# Recognition of a filamentous hemagglutinin family protein by an antibody Fv

The target, a filamentous hemagglutinin family outer membrane protein from Pseudomonadota, has the sequence: MLKRLGDGFYEQRLIREQVVALTGQRYLDGYSNDEEQFKALMDAGIAFGKQYNLTPGVALTAEQMALLTGDIVWLVNTTVTLPDGSTQTVQVPQVYARVKTR

The starting Fv has these heavy (HC) and light (LC) chains: VH: EVQLVESGGGLVQPGGSLRLSCAASGYTIGIYSMHWVRQAPGKGLEWVGYNFPILGRENYNEKFKGRFTISSDKSKNTAYLQMNSLRAEDTAVYYCSRLGDDEEFDYWGQGTLVTVSS VL: DIQMTQSPSSLSASVGDRVTITCRASQAIDDFLAWYQQKPGKAPKLLIYSASSLQTGVPSRFSGSGSGTDFTLTISSLQPEDFATYYCQENNGLYSTFGQGTKVEIK

Folding the sequences together gives this model.
């Protein structure tokens, strides 16, 4: 059974960290807060996965990334070690964004 | 009650190696990047690099690339700084610090002193 | 890489003075700027994050302003415990850079 990482706060943070690393900005164009960005990108990722019948939890291939028409978040299975030393597989949000520098 | 505690500092000869530890409590280290910052005696703060395990990311100040490696052991909630080919100019207090929600270093350890001397 | 230049490198001031320290980034960093206070023998302490947000527990005499490339830390009325070295810091998601520091000394 696959589990999400946390209570949405952590997912929002991980998305923002990736956005900052990709763009140098706190948010992608069109968003003004973490919740708005998280919801929109997650919804876009769900739609993308349905459109192309993608396997949940598996990172996008380069061929699949080329199909993107907008920015999305896609949940990828990742093994994490908890503070008590146990491990579990969780779904980690991965940002797939088109770099806007031209 | 986030706490960071560095350990492993000490005296080492030039050319030697040393591994510093940063034990975290009060949160899970894999969810935030862990950074190392050093300060030579009488000098300013110098960023060394970071490791962000859950996102598979790490970066280093170019000055240290190839000699220093930052890693973590999620089972021990501990980050590490491996320093190789140490030089006298690496003598400094080494701090670990967590990068917080607004790209700020919100929690710091007390520091551990590394002295590189013959 | 981004260069962070603080001004001045040091200053002398009296209790009660208004102190202003500036930090300039070599390229725009939005508001990804933090200010730290450090006393001898101690770890740095976060004062200001996101250019102008006051960290919990920091006295309101500390304030930050600026965005883009030019940032200012202001201490409105200097207190004896404020004699320390102050650093600005940026993080661009990939790298972090500290300014060289500003030492505030008693006059």
């Amino acid at each position: 059974m696959l589990k999400r990482l946390g209570d949405g706060f952590y997912e929002q943070r991980l998305i923002r960290e990736q956005v900052v690393a990709l763009t140098g900005q706190r948010y992608l164009d069109g968003y003004s807060n973490d919740e708005e960005q998280f919801k929109a990108l997650m919804d876009a990722g769900i739609a993308f996965g349905k459109q192309y019948n993608l396997t949940p939890g598996v990172a996008l291939t380069a061929e699949q990334m080329a199909l993107l028409t907008g920015d999305i978040v896609w949940l990828v299975n990742t093994t994490v070690t908890l503070p008590d030393g146990s491990t579990q597989t969780v779904q980690v949000p991965q940002v797939y964004a088109r770099v806007k520098t031209r | 009650e986030v706490q960071l505690v560095e350990s492993g500092g000490g005296l080492v000869q030039p050319g030697g190696s040393l591994r510093l530890s940063c034990a975290a409590s009060g949160y899970t280290i894999g969810i935030y990047s862990m950074h190392w910052v050093r300060q030579a005696p009488g000098k300013g703060l110098e960023w060394v690099g970071y490791n962000f395990p859950i996102l598979g990311r790490e970066n280093y100040n170019e000055k240290f690339k190839g000699r220093f490696t930052i890693s973590s052991d999620k089972s021990k909630n501990t980050a590490y700084l491996q320093m190789n080919s140490l030089r006298a100019e690496d003598t400094a207090v080494y701090y670990c610090s967590r990068l917080g929600d607004d790209e700020e270093f919100d929690y710091w350890g007390q520091g551990t002193l590394v002295t590189v001397s013959s | 890489d981004i260069q962070m230049t603080q001004s001045p490198s040091s200053l002398s001031a009296s209790v009660g003075d208004r102190v202003t320290i500036t930090c300039r980034a070599s390229q725009a960093i939005d508001d990804f700027l933090a200010w730290y206070q450090q006393k001898p023998g101690k770890a740095p302490k976060l004062l200001i994050y996101s250019a102008s947000s006051l960290q919990t527990g920091v006295p309101s005499r500390f304030s930050g302003s600026g965005s883009g490339t030019d940032f200012t830390l202001t201490i409105s009325s200097l207190q004896p415990e404020d004699f320390a070295t102050y650093y600005c810091q940026e993080n661009n998601g990939l790298y972090s850079t500290f300014g060289q520091g500003t030492k505030v000394e008693i006059k």

Numbering is sequential along each chain. Antibody residues carry HC or LC, and all others belong to the target.

The site centres on a helix presenting charged Arg13, Arg16 and Glu17 among nonpolar Leu14, Val20 and Ala21. A following loop supplies Arg26, and nearby strands add Val80 and Val92.

Structures and outcomes alike are computed rather than measured, with each change judged from its predicted interface. Every variant is built on, and compared with, the best design so far, called the template.

## Variant 1

HC L55F, D101G and D102Y with LC D31Y give what is likely a far poorer binder than the template. Three carboxylates disappear: HC Asp101 pairs with Arg13, while HC Asp102 and LC Asp31 pair with Arg26. HC Leu55, against Leu14 and Gln18, also becomes bulkier. Lost charge pairing is a plausible cause, but the model cannot place the variant reliably.

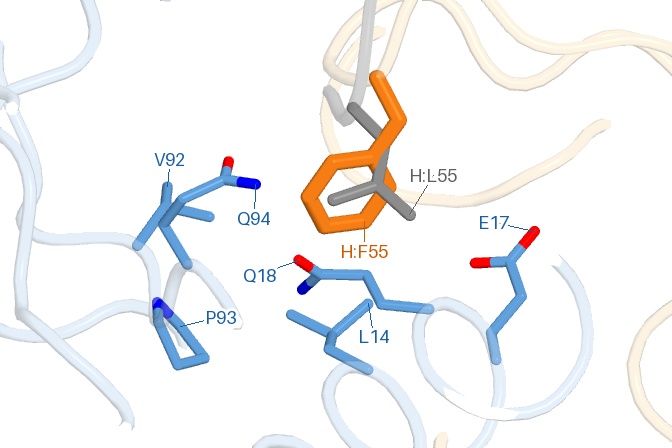
HC L55F near Leu14 and Gln18, with the old side chain gray, the new one orange and target residues blue. In every panel, a dashed line is a polar contact in that particular model; the description keeps to bonds found in a majority of the models.

## Variant 2

The model estimates that HC L99I and D102L sharply diminish binding. Both lie in CDR-H3, where HC Leu99 has no stable contact and HC Asp102 forms a salt bridge with Arg26. Leucine cannot replace that charge, which may explain the loss, although the new pose is uncertain.

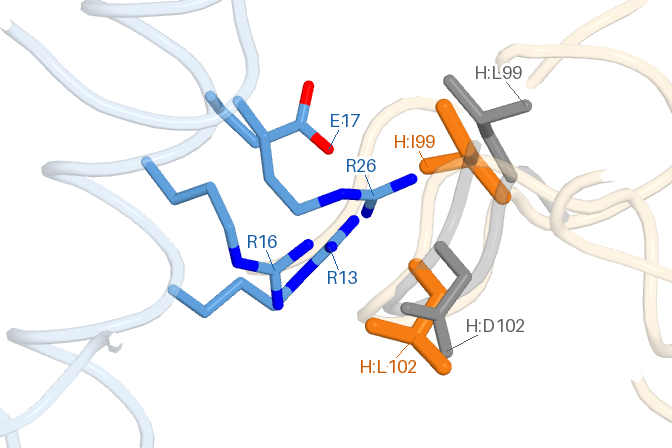
HC D102L and L99I, overlaid on the template's pose near Arg13, Arg16 and Arg26.

## Variant 3

With HC D101F and E103V, the Fv is predicted to be a weaker binder. Valine removes the like-charge approach of HC Glu103 to Glu17, but phenylalanine gives up the Arg13 salt bridge and adds a ring beside the helix. No dependable structure emerges to separate these effects.

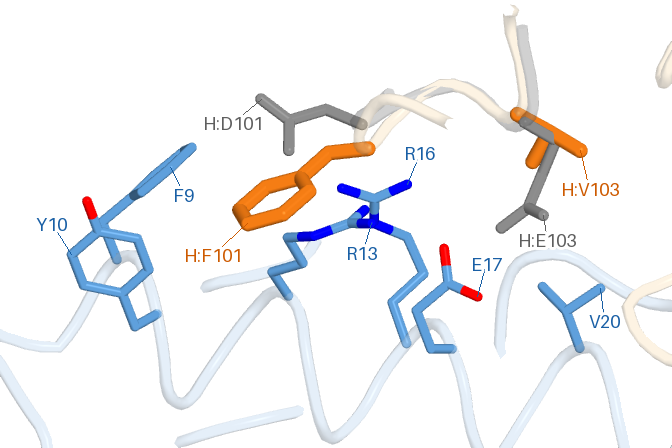
HC D101F and E103V, overlaid near Arg13, Arg16, Glu17 and Val20.

## Variant 4

Computed for HC T28E, I31V and D101Y with LC S50Y: much weaker binding. In the template, HC Thr28 rests on Pro83, HC Ile31 grazes Arg13 and Leu14, and LC Ser50 grazes Arg26. An aromatic ring again displaces the charge of HC Asp101, but with four substitutions and an unresolved pose, the cause stays open.

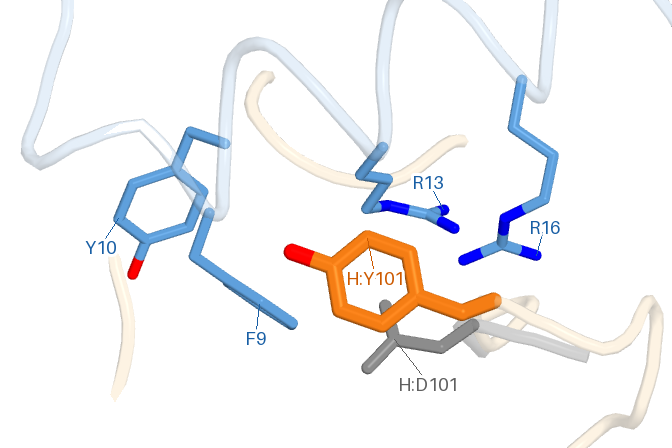
HC D101Y, overlaid near Tyr10, Arg13 and Arg16.

## Variant 5

HC Y32H, I54L, D101A and D106G yield what is likely a far better binder, which becomes the template. The Fv shifts on the target. Where HC Tyr32 leaned on Arg13, histidine, which can both donate and accept hydrogen bonds, lies against Tyr10 and Glu17 and bonds to each. HC Leu54 trades the isoleucine's contacts with Leu14, Val80 and Val92 for packing and a backbone hydrogen bond at Gln94.

HC Ala101 sits against Arg13 and keeps the backbone hydrogen bond to Arg16, so the salt bridge appears dispensable in this pose. HC position 106 has no stable contact before or after.

Elsewhere, HC Thr28 moves from Pro83 to Val80, HC Ile31 settles on Leu14 and Val92, HC Asp102 exchanges Arg26 for Arg16, and HC Glu103 leaves Glu17. The gain belongs to the four substitutions together.

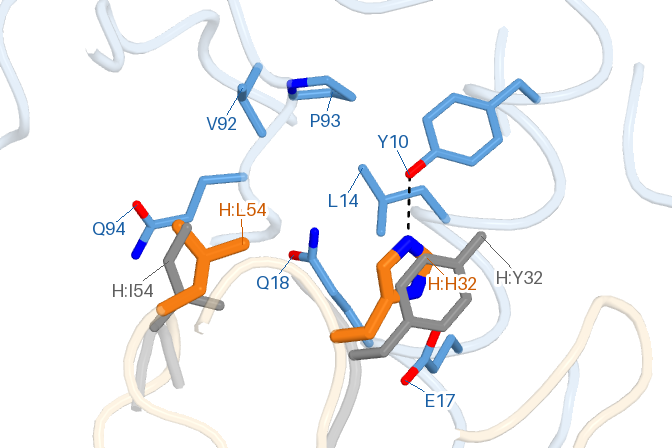
HC I54L and Y32H near Tyr10, Glu17 and Gln94, with the earlier binder overlaid on the variant's pose.

## Variant 6

By the model's estimate, HC I31M, Y50S and F52L with LC G93K greatly reduce binding. HC Phe52 covers Glu17, Gln18 and Ala21, whereas leucine only brushes Ala21. HC Met31 keeps Leu5 and Val92 and gains Val80, but loses Leu14 and Thr78. HC Ser50 and LC Lys93 drop their predecessors' marginal contacts, and HC Arg57 and LC Leu94 leave Leu22 and Gly24, respectively. Thinner coverage of the helix is a reasonable explanation.

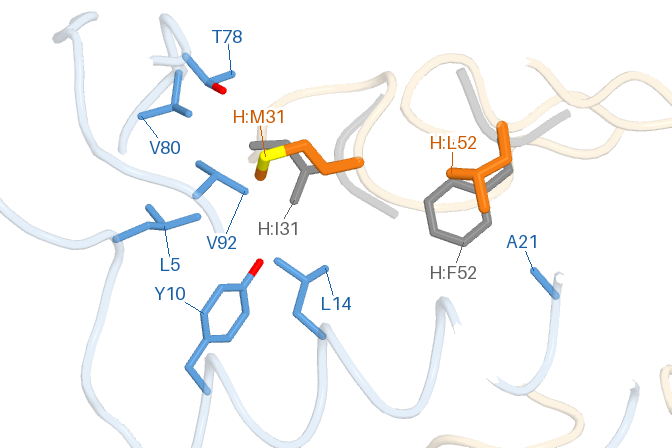
HC I31M and F52L near Leu5, Leu14, Ala21 and Val92.

## Variant 7

Carrying HC A101W and D102K, the Fv is expected to bind far more weakly. Tryptophan demands much more room than the alanine against Arg13, and lysine puts a positive charge where aspartate pairs with Arg16. Crowding and repulsion are both plausible, though the pose is too uncertain to show either.

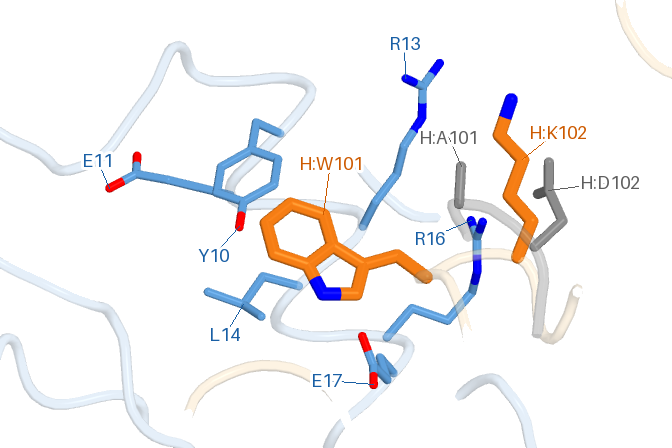
HC A101W and D102K, overlaid near Arg13, Arg16 and Glu17.

## Variant 8

The calculation for HC T28D and F52L gives much weaker binding. Aspartate brings a charge to the threonine's contact with nonpolar Val80, and the ring over Glu17, Gln18 and Ala21 is removed again. The geometry is unresolved, but a second loss involving HC F52L suggests that the ring matters.

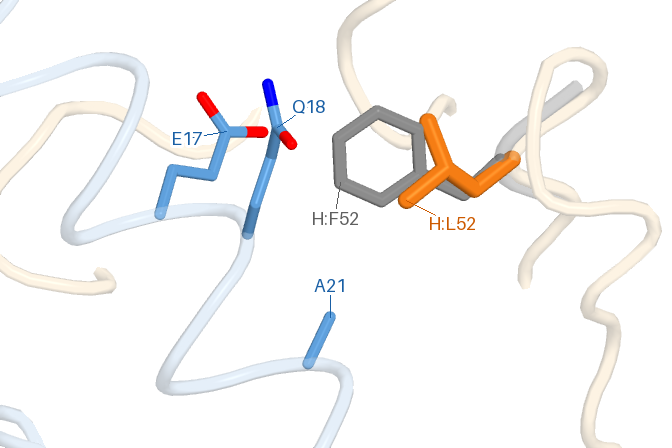
HC F52L, overlaid near Glu17, Gln18 and Ala21.

## Variant 9

HC I31V with LC F32Y is likely a far poorer binder. Valine shortens a side chain nestled among Leu5, Leu14, Thr78 and Val92, while tyrosine adds a hydroxyl to the ring lying on Val20, Gln25 and Arg26. The fit may be close at either position, but no trustworthy pose explains so large an effect from such modest changes.

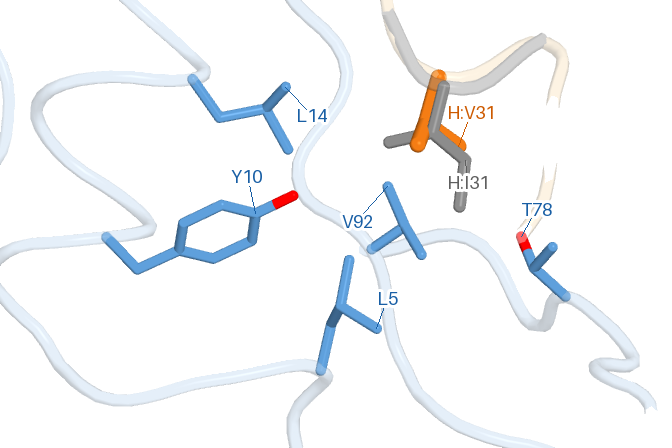
HC I31V, overlaid near Leu5, Leu14, Thr78 and Val92.

## Variant 10

The model estimates that HC L54R and A101L with LC D31S and N92K severely weaken binding. The HC substitutions enlarge the side chains against Gln94 and Arg13. Serine removes the salt bridge from LC Asp31 to Arg26, and lysine replaces an asparagine that skims Val20 and Gly24. Added positive charge may suit this arginine-rich site poorly, although the variant cannot be placed with confidence.

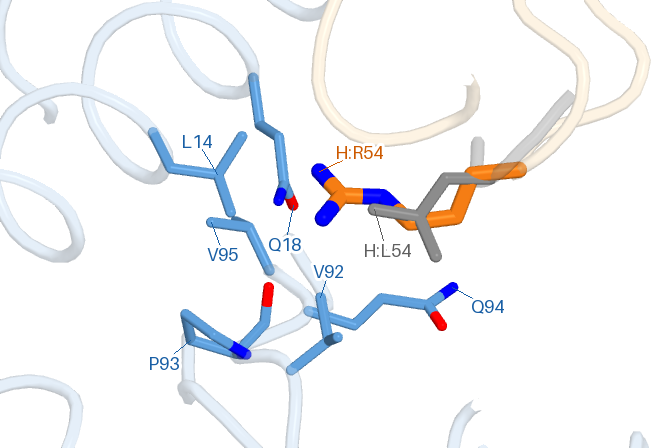
HC L54R, overlaid near Leu14, Gln18 and Gln94.

## Variant 11

As a variant of the template, HC L55F with LC L94Y is predicted to be a much weaker binder. HC Leu55 fits against Gln18 and Leu22, and LC Leu94 against Gly24. Rigid rings may be hard to accommodate at these positions, but the prediction settles on no clear arrangement.

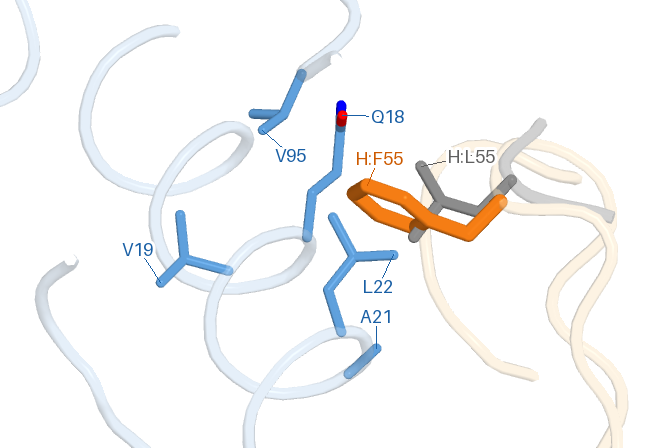
HC L55F, overlaid near Gln18, Ala21 and Leu22.

## Variant 12

Computed for HC E103A and LC L94Q: tighter binding, so this variant becomes the template. Where LC Leu94 rested on Gly24, the glutamine amide hydrogen-bonds to the backbone of Ala21. HC Ala103 gives up the glutamate's salt bridges with Arg16 and Arg26 and only grazes Val20, but HC Asp102 now pairs with both arginines. One well-placed carboxylate may suffice in this loop, though neither substitution is tested alone.

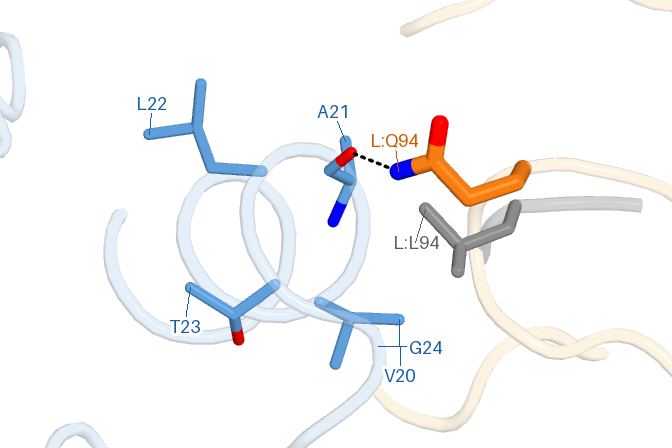
LC L94Q near Val20, Ala21 and Gly24.

## Variant 13

HC L55I and R57P with LC D31E and Q94L leave the Fv likely on par with the template, which is retained. HC Ile55 keeps Gln18 and Leu22 and adds Gln94, while proline loosens the contact of HC Arg57 with Leu22. LC Glu31 loses the Arg26 salt bridge, and LC Leu94 the bond to Ala21.

Elsewhere, HC Ala101 gains packing with Arg16 and HC Asp102 pairs with Arg13, while HC Ser33 and HC Phe52 lose contacts with Glu17, and HC Leu54 its packing with Gln94. Gains and losses apparently cancel.

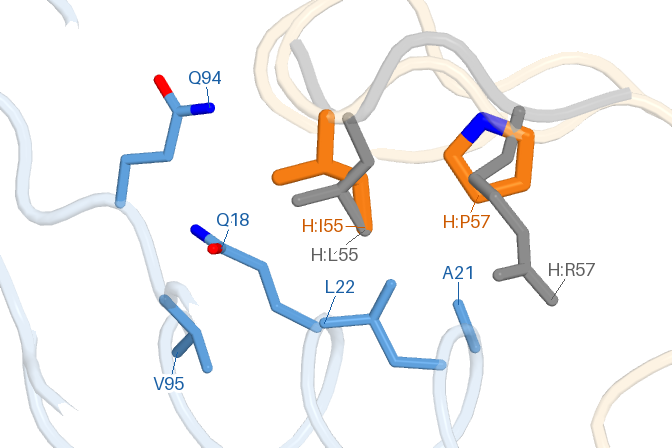
HC L55I and R57P near Gln18, Leu22 and Gln94.

## Variant 14

In the model, HC P53A and L99Q with LC D30S and Y95S boost binding, and the variant is carried forward. LC Tyr95 has no stable contact, but the small, polar serine hydrogen-bonds to Arg102, with both backbone and side-chain bonding. LC Gln94 adds bonds to the backbones of Leu22 and Lys100.

HC Gln99 only brushes Glu17 and Val20, where leucine brushed Glu17, and HC position 53 and LC position 30 remain without stable contacts. The larger CDR-L3 network is the most visible explanation, though indirect effects may contribute.

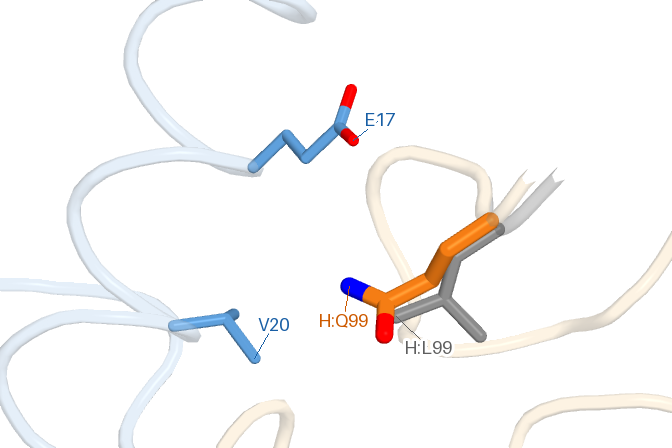
HC L99Q near Glu17 and Val20.

## Variant 15

With HC R57Y and LC D31W, F32Y and S50M, the Fv is expected to be a far weaker binder. HC Arg57 now lies on Val99, and the three LC positions surround Arg26 with a salt bridge, a ring and a hydrogen bond, respectively. Tryptophan and methionine cannot reproduce those polar interactions. Disrupting this cluster probably contributes, but the pose is undetermined.

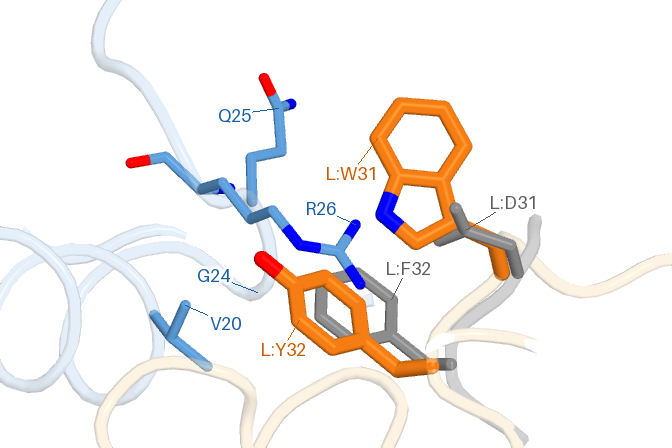
LC F32Y and D31W, overlaid near Val20, Gln25 and Arg26.

## Variant 16

The prediction for HC F52Y and D102P is much weaker binding. Tyrosine adds a hydroxyl to the ring over Glu17, Gln18 and Ala21. Proline removes the salt bridges to Arg16 and Arg26 and constrains the CDR-H3 backbone. No reliable structure results, but the loss agrees with every other variant that replaces HC Asp102.

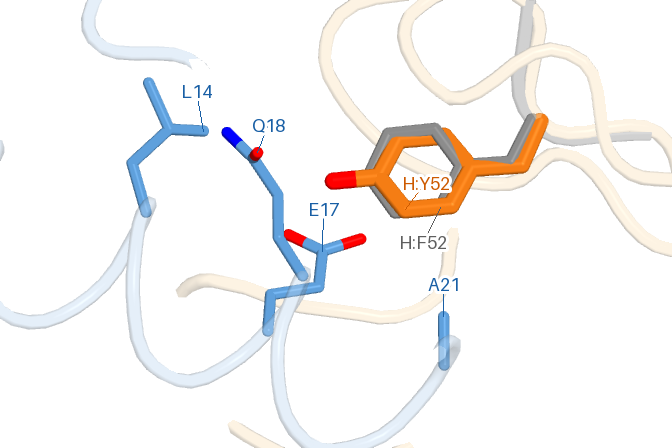
HC F52Y, overlaid near Glu17, Gln18 and Ala21.

## Variant 17

HC H32Y with LC G93W is likely a far poorer binder. The starting tyrosine returns in place of the histidine bonded to Tyr10 and Glu17, and tryptophan replaces a glycine that skims Val20 and Ala21. The shifted pose may depend on histidine, or may lack room for the indole; the uncertain structure cannot distinguish these.

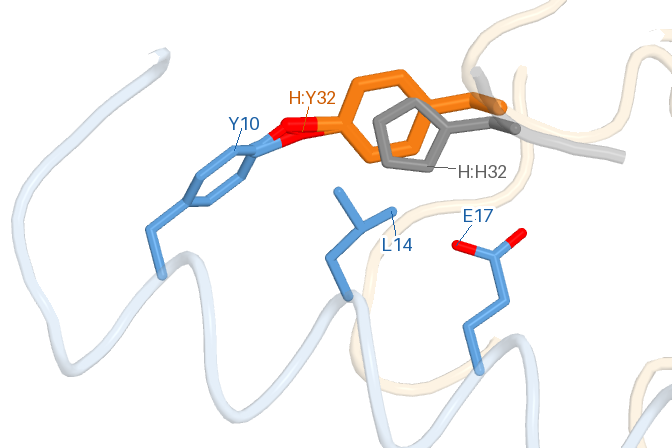
HC H32Y near Tyr10, Leu14 and Glu17.

## What the target asks of a binder

Variant 14 is the best design, with a confidently modelled interface and predicted binding far stronger than at the start. It carries HC Y32H, P53A, I54L, L99Q, D101A, E103A and D106G, with LC D30S, L94Q and Y95S: VH: EVQLVESGGGLVQPGGSLRLSCAASGYTIGIHSMHWVRQAPGKGLEWVGYNFALLGRENYNEKFKGRFTISSDKSKNTAYLQMNSLRAEDTAVYYCSRQGADAEFGYWGQGTLVTVSS VL: DIQMTQSPSSLSASVGDRVTITCRASQAISDFLAWYQQKPGKAPKLLIYSASSLQTGVPSRFSGSGSGTDFTLTISSLQPEDFATYYCQENNGQSSTFGQGTKVEIK

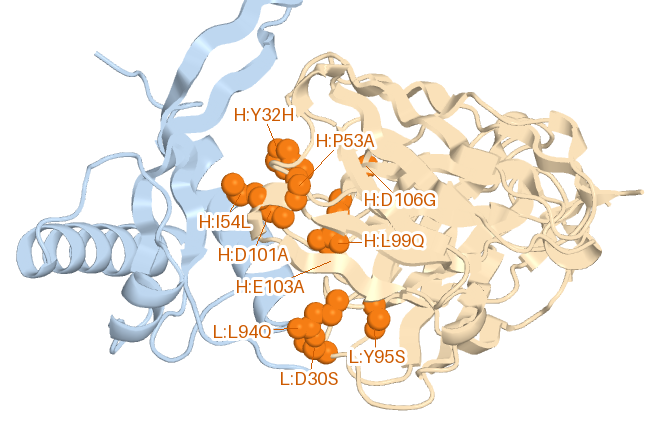
The final complex, with the target pale blue, the Fv pale orange and side chains that differ from the start as orange spheres.

Along the helix, the predictions favor HC His32 bonded to Tyr10 and Glu17, HC Phe52 over Glu17, Gln18 and Ala21, and compact HC Ala101 against Arg13 and Arg16. Aliphatic side chains suit HC positions 54 and 55, beside Gln94, Gln18 and Leu22.

For the arginines, they favor HC Asp102 bridging Arg16 and Arg26, with LC Asp31, LC Phe32 and LC Ser50 completing the cluster around Arg26. In CDR-L3, they favor polar residues: LC Gln94 bonds to the target's backbone, while LC Ser95 and LC Glu90 engage Arg102.

The predictions disfavor variants that remove HC Asp102, alter the rings of HC Phe52 or LC Phe32, put bulk at HC position 101 or a ring at HC position 55, or add positive charge. Because every variant combines substitutions, these preferences are inferences from groups of changes.